# Reshaping a minibinder for the saposin domain of sphingomyelin phosphodiesterase

The starting design is a 72-residue minibinder with an N-terminal loop and three helices. It sits against a largely hydrophobic surface of its target, the saposin B-type domain of human sphingomyelin phosphodiesterase.

Target: GNLTCPICKGLFTAINLGLKKEPNVARVGSVAIKLCNLLKIAPPAVCQSIVHLFEDDMVEVWRRSVLSPSEACGLLLGSTCGHWD

Starting design: PLLLFFGAGFLIAAIILYALMNPGLSPEQIDELTDFIKEEAKKDFGEELPEEFLKGLEIFKKNAEEYMKEAA

Predicted complex (target, then binder):
Amino acid sequence: GNLTCPICKGLFTAINLGLKKEPNVARVGSVAIKLCNLLKIAPPAVCQSIVHLFEDDMVEVWRRSVLSPSEACGLLLGSTCGHWD
Amino acid sequence: PLLLFFGAGFLIAAIILYALMNPGLSPEQIDELTDFIKEEAKKDFGEELPEEFLKGLEIFKKNAEEYMKEAA
């Protein structure tokens, strides 16, 4: 079956709770760069540039209502994932 | 502050999912990733992490490992 949907929902549940108390743009950016480097997605300079681009757009994301894991995963992976509540 | 928290989670989740699907994560990388997330959460919660947080990570880990087996 399609395993990406439960993966996403488990991940959002954990990350939403794990960063709940002290979220800020600098912390999120630092964590994201470290993850990009840890997972070897791209060279370090590229990881930094990718996260910087997302930081420029984060104002729009910050203004959204809090989304459930189902809603967030529907946005990331498609509407079929959004139905798995 | 909740809106900022949600936006942070979205970016972090997207990075992890991207890496899982392209090029994929070894079992060792999945363990390293899980440990990294736990250490970040400990900065907020201390050593006693919420049960729901741990359940979310377990769901992620089990399904990510199964996903990688099917991709191999």

Binder helix 1 supplies much of the nonpolar contact: Ala8 meets target Val28 and Trp62, while Phe10 meets target Phe12, Ala72, Leu75 and Leu76. On helix 2, Glu40 and Asp44 form salt bridges with target Arg27. Helix 3 rests Phe60 against target Ile7 and Leu11.

All structures and binding changes here are computed, with no experimental confirmation. Each trial modifies the parent, the best design so far, and residues belong to the binder unless marked as the target's.

## Trial 1: F6V/I16M/F60E

Q: What does F6V/I16M/F60E do?

A: Predicted affinity falls. No reliable pose emerges, so the cause is uncertain. Glutamate plausibly suits the greasy target Ile7 and Leu11 less well than Phe60 does.

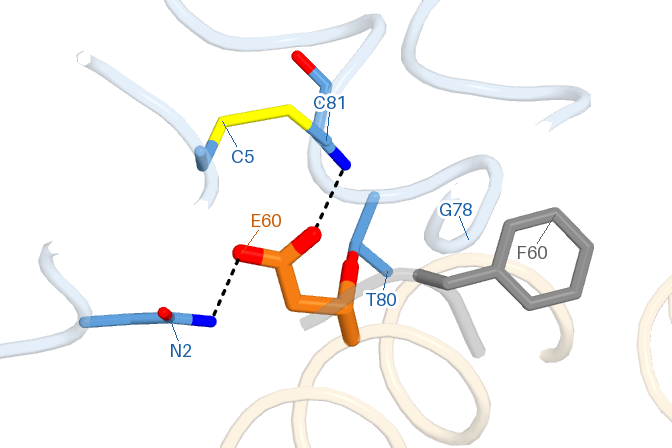
F60E with target Asn2, Cys5 and Cys81, the old binder overlaid on the new pose (old side chain gray, new orange, target residues blue). Each close-up shows one of several predicted models, with close polar atoms joined by dashes; the text goes by what most predictions agree on, which may be fewer bonds.

## Trial 2: L4Y/A8V/F60M

Q: How does L4Y/A8V/F60M fare?

A: The modelled interface deteriorates, and the binder's placement becomes uncertain. Branched Val8 may crowd target Val28 and Trp62, or flexible Met60 may be a poor stand-in for a ring.

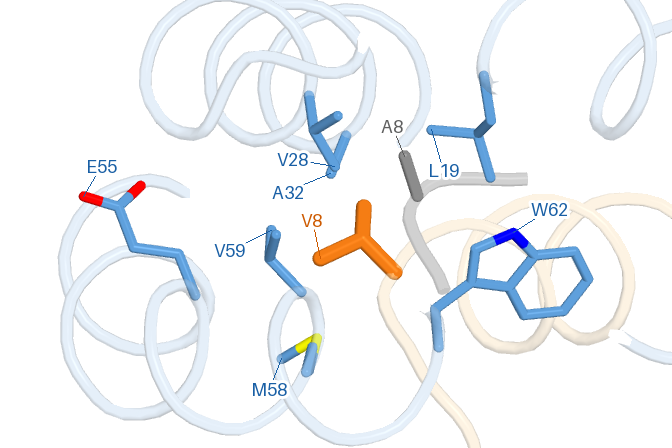
A8V with target Val28, Met58 and Trp62.

## Trial 3: L4F/F6H/G9A

Q: What follows from L4F/F6H/G9A?

A: Predicted affinity is about level, so the parent stays. In the loop, His6 trades contact with target Leu67 for a hydrogen bond to target Asp57. Ala9 meets target Phe12, but packing lost along helix 1 may offset these gains.

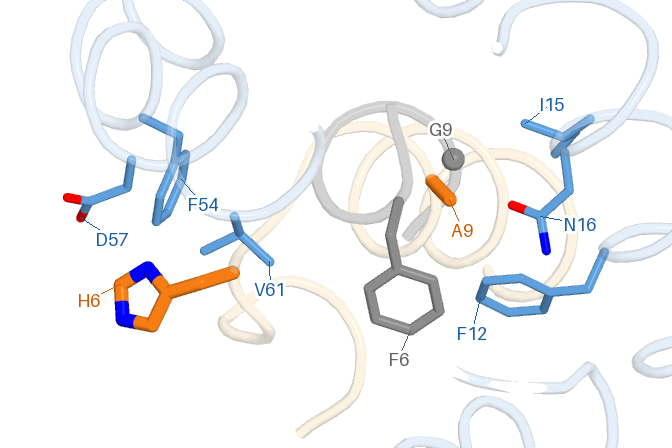
F6H/G9A overlaid, with target Phe12 and Asp57.

## Trial 4: L3E/L4A/L11Y

Q: What about L3E/L4A/L11Y?

A: Predicted affinity falls, with no dependable pose. The parent's Leu11 lies against target Ala32, Phe54 and Met58, a nonpolar patch that may not accommodate tyrosine's bulk and hydroxyl.

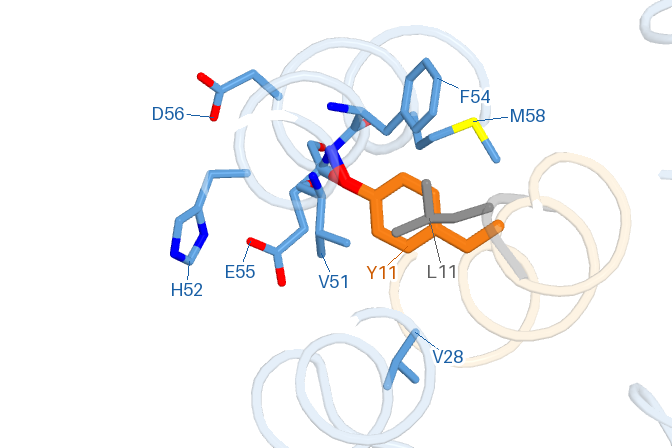
L11Y with target Phe54 and Met58.

## Trial 5: L3W/F6Y/G7R

Q: How do the larger side chains of L3W/F6Y/G7R perform?

A: The modelled interface deteriorates. Gly7 only grazes target Val61 and Trp62, and a long, charged arginine may not fit there, though the new pose is too uncertain to tell.

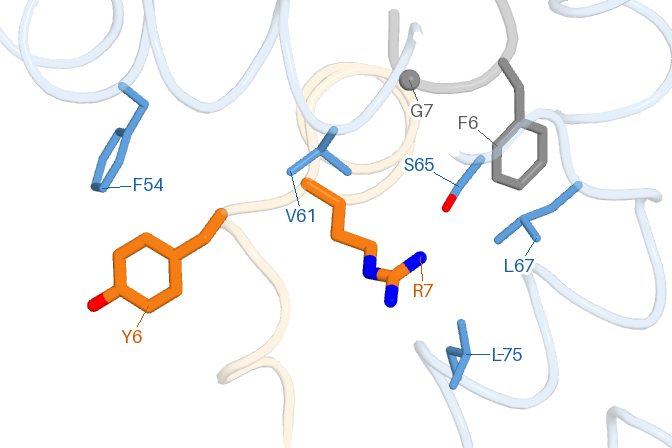
F6Y/G7R overlaid, with target Val61 and Leu67.

## Trial 6: L4F/E52I/F60Y

Q: Where does L4F/E52I/F60Y lead?

A: Predicted affinity falls, and the binder finds no convincing placement. Isoleucine looks compatible with target Leu17, which Glu52 contacts, so the hydroxyl added at hydrophobic position 60 is a likelier suspect.

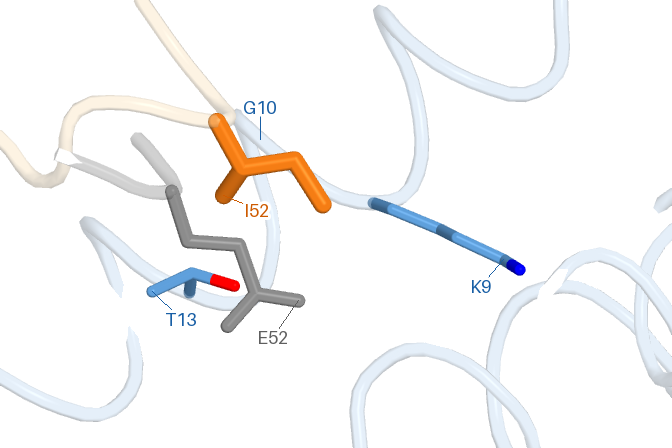
E52I overlaid, with target Lys9, Gly10 and Thr13.

## Trial 7: L2Y/F10L/A41N

Q: What happens with L2Y/F10L/A41N?

A: The modelled interface deteriorates. Leu10 removes a well-packed ring, and Asn41 adds polar bulk where alanine skims target Gly18. Without a trustworthy pose, contacts cannot settle the cause.

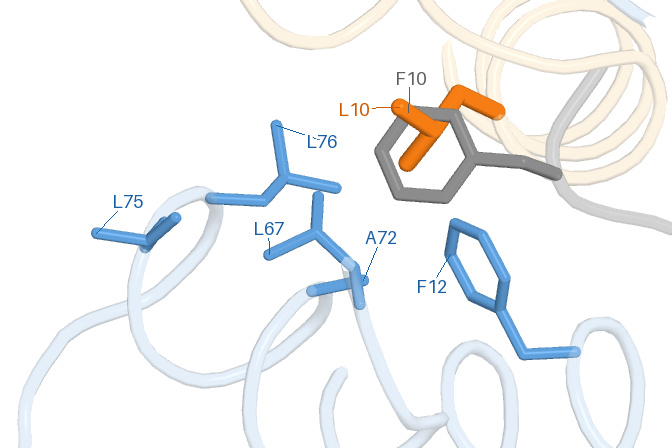
F10L with target Phe12, Ala72 and Leu76.

## Trial 8: L3F/A13T/I16V

Q: How does L3F/A13T/I16V compare?

A: Predicted affinity rises sharply, and this becomes the parent. On helix 1, Thr13 keeps alanine's contacts with target Leu11 and Phe12 and also reaches target Leu76. The shorter Val16 holds target Leu11 but loses target Leu35, while Phe3 in the loop finds target Phe54. Redistributing bulk may improve the fit, though no substitution can be credited alone.

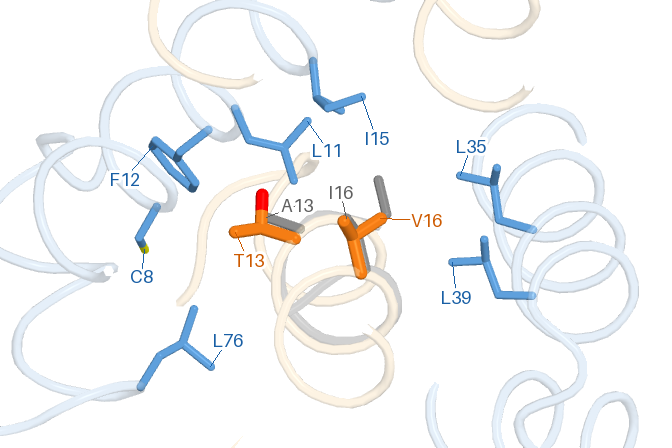
A13T/I16V with target Leu11, Phe12, Leu35 and Leu76.

## Trial 9: F6H/F10L/I59D

Q: What comes of F6H/F10L/I59D?

A: The modelled interface improves, and all three substitutions carry forward. Leu10 keeps target Ala72 and Leu76 and swaps target Leu75 for target Phe12 and Leu67. His6 gives up phenylalanine's packing, and Asp59 lets go of target Pro6 and Gly10; these polar residues may be comfortable facing water. F10L also appears in trial 7, so its context evidently matters.

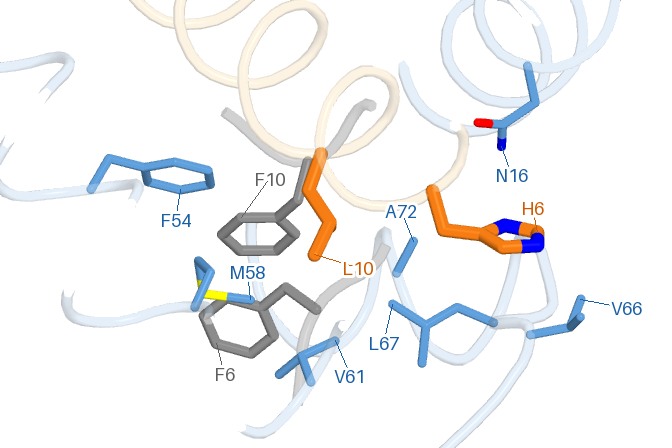
F6H/F10L with target Asn16, Leu67 and Ala72.

## Trial 10: L4F/F5H/G9A

Q: What does L4F/F5H/G9A bring?

A: Predicted affinity falls. Phe4 gains target Val25 and Trp62, His5 hydrogen-bonds to target Asn16, and Ala9 adds packing. These gains do not explain the result, though Tyr18 and Phe45 lose contacts elsewhere.

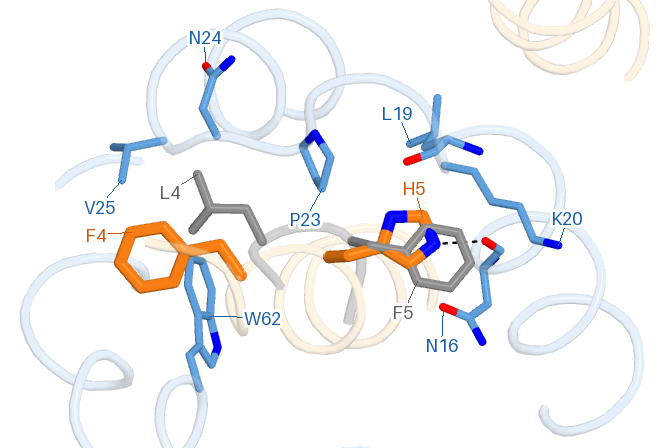
L4F/F5H with target Asn16, Val25 and Trp62.

## Trial 11: G9A/V16I/F45Y

Q: How does G9A/V16I/F45Y turn out?

A: The modelled interface deteriorates. Ile16 has the same partners as this parent's valine, and Tyr45 exchanges target Lys20 for a hydrogen bond to the backbone of target Leu17. Ala9's added methyl may shift helix 1, since Thr13 and Met21 both shed contacts.

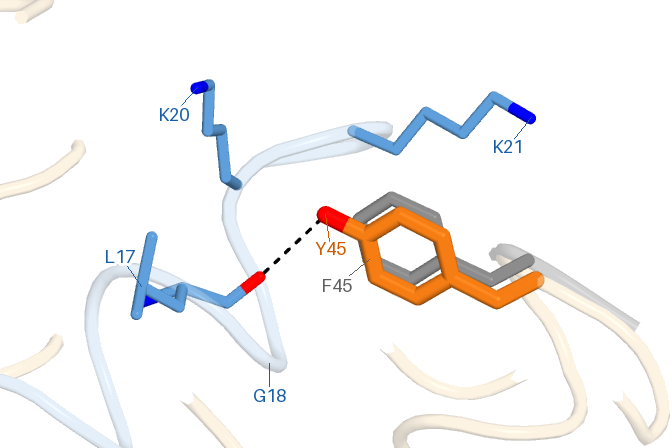
F45Y with target Leu17, Gly18 and Lys20.

## Trial 12: L2A/G9A/N63F

Q: And L2A/G9A/N63F?

A: Predicted affinity falls. Phe63 adds target Pro6, and Ala9 presses against target Phe12, Ile15 and Asn16, which glycine only brushes. Helix 1 again loses contacts elsewhere, suggesting that filling this gap has a cost.

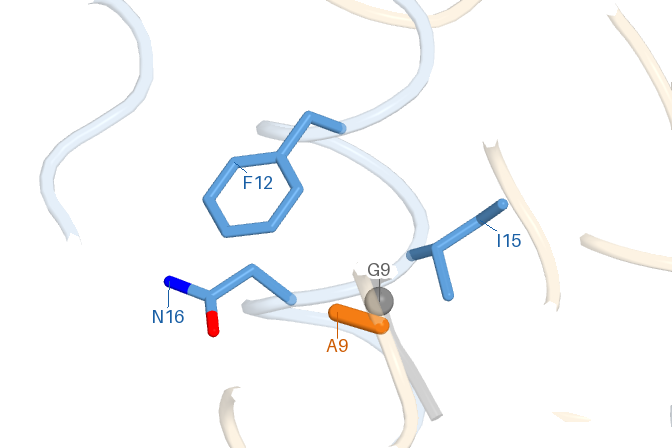
G9A with target Phe12, Ile15 and Asn16.

## Trial 13: F5H/G9P/L33T

Q: What is the effect of F5H/G9P/L33T?

A: The modelled interface probably deteriorates. His5 moves to the stretch around target Val66, and Thr33 largely loses leucine's hold on target Leu35. Pro9 gains contacts but, lacking a backbone NH, may disturb helix 1.

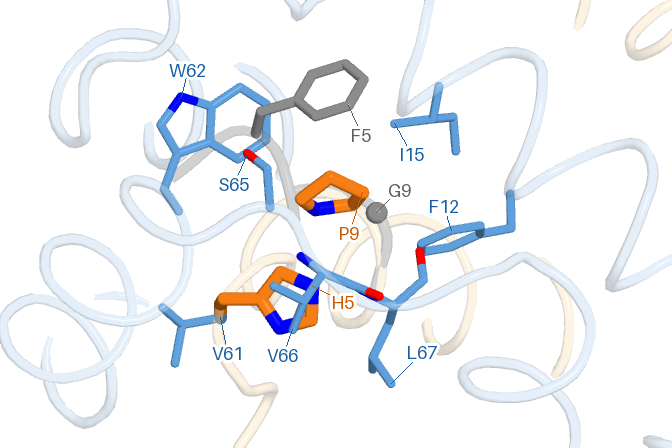
F5H/G9P overlaid, with target Phe12, Trp62 and Val66.

## Trial 14: L2P/L10F/N63F

Q: How does L2P/L10F/N63F fare?

A: Predicted affinity falls steeply. The restored Phe10 gains target Trp62 and Leu75 but loses target Phe12, and Phe63 adds target Pro6. Tyr18 and Ile37 lose contacts, so the larger rings may unsettle the overall fit.

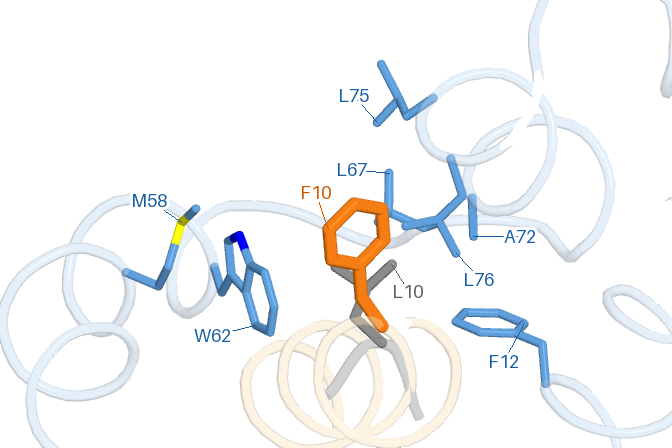
L10F with target Phe12, Trp62 and Leu75.

## Trial 15: L10Y/I12V/L33V

Q: What does L10Y/I12V/L33V change?

A: The modelled interface deteriorates. Both valines retain their predecessors' partners, but Tyr10 loses target Leu67 and Thr13 loses target Leu76. Leucine may fit this parent better than an aromatic ring.

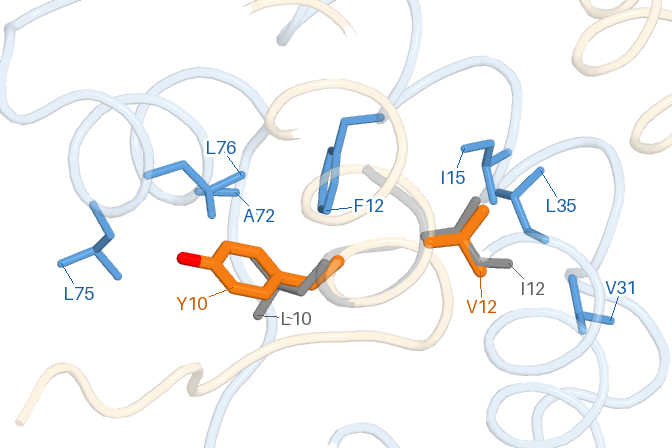
L10Y/I12V with target Phe12, Val31 and Leu76.

## Trial 16: F5L/I15V/E66L

Q: Where does F5L/I15V/E66L leave the design?

A: Predicted affinity hardly moves, and the parent is kept. Leu5 shifts from target Asn16 and Leu17 to target Lys20. Val15 still meets target Leu35 and Leu66 still meets target Leu3, suggesting some tolerance at these sites.

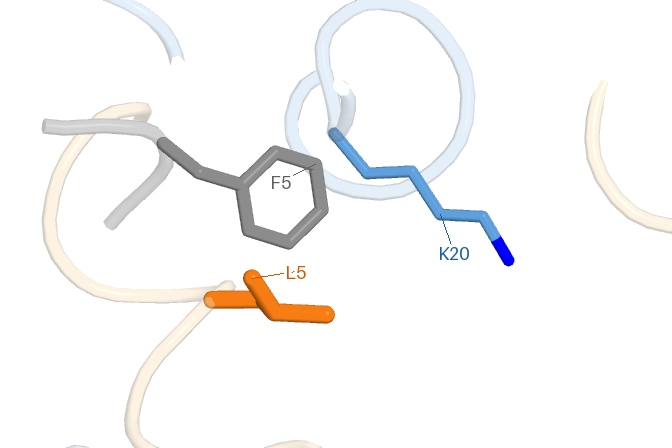
F5L overlaid, with target Lys20.

## Trial 17: L4K/A8S/T13M

Q: What results from L4K/A8S/T13M?

A: The modelled interface deteriorates badly, leaving no credible pose. Methionine may overfill Thr13's space among target Cys8, Leu11 and Leu76, while Ser8 brings a hydroxyl to where alanine meets the nonpolar target Val28.

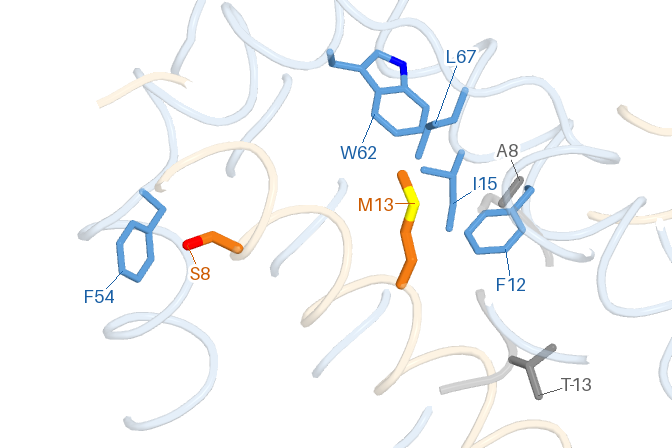
A8S/T13M overlaid, with target Phe12, Ile15 and Trp62.

## Trial 18: L2A/L4F/V16I

Q: How does L2A/L4F/V16I perform?

A: Predicted affinity rises slightly, making this the parent. Phe4 lies against target Val66 and Ser68, whereas leucine has no stable partner. Ala2 stays free, and Ile16 keeps target Leu11 and Leu35. The added loop packing may help, although L4F brings no gain in earlier combinations.

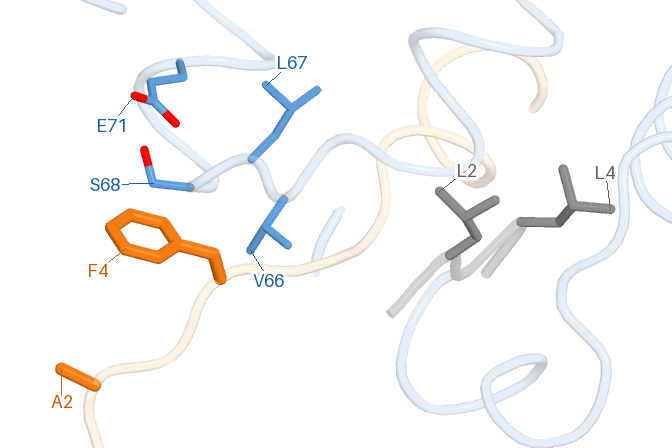
L2A/L4F overlaid, with target Val66 and Ser68.

## Trial 19: F5N/G9A/I12P

Q: What happens with F5N/G9A/I12P?

A: Predicted affinity is essentially unchanged, so the parent stands. Asn5 still hydrogen-bonds to target Leu67, and Pro12 keeps isoleucine's partners. Ala9's extra packing may balance losses such as Gly7's hydrogen bond to target Ser65.

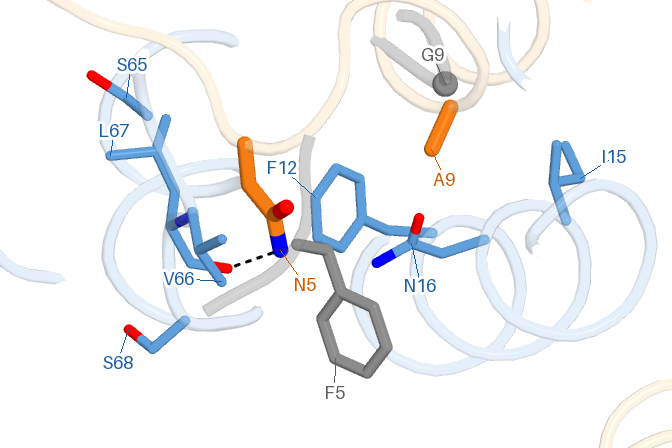
F5N/G9A overlaid, with target Phe12, Asn16 and Leu67.

## The best design: L2A/L3F/L4F/F6H/F10L/A13T/I59D

The trial 18 design is best overall, with predicted affinity far above the start and moderate confidence in its modelled interface. It combines trials 8, 9 and 18, with position 16 returning to isoleucine.

Final design: PAFFFHGAGLLITAIILYALMNPGLSPEQIDELTDFIKEEAKKDFGEELPEEFLKGLEDFKKNAEEYMKEAA

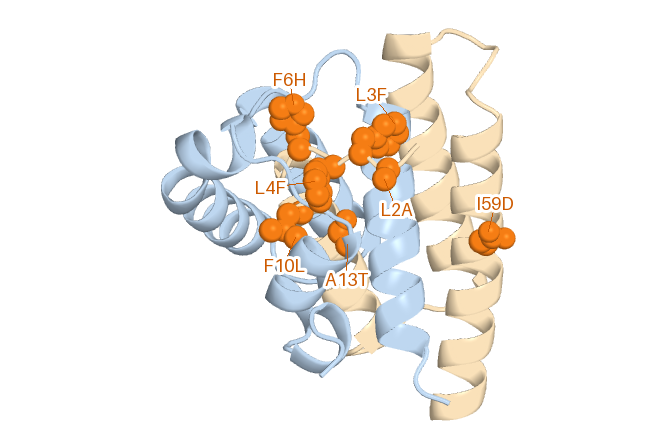
The final complex, with the target pale blue, the binder pale orange and side chains that differ from the start as orange spheres.

## What this target wants

The predictions favor a mostly aliphatic helix 1: Leu10 against target Trp62, Ala72 and Leu76, Leu11 against target Phe54, compact Thr13 beside target Phe12, and isoleucine or valine at position 16. Small residues appear to suit positions 7 to 9. In the best model, Phe4 and Phe5 add loop packing, Phe36, Phe53 and Phe60 cover hydrophobic patches, and acidic Glu40 and Asp44, never varied here, pair with target Arg27.

The predictions disfavor combinations that replace Phe60 or Ala8, put tyrosine at 11 or methionine at 13, or return a ring to position 10. Enlarging Gly9 adds contacts but never accompanies a predicted gain. Because the substitutions come in groups, each of these preferences remains an inference.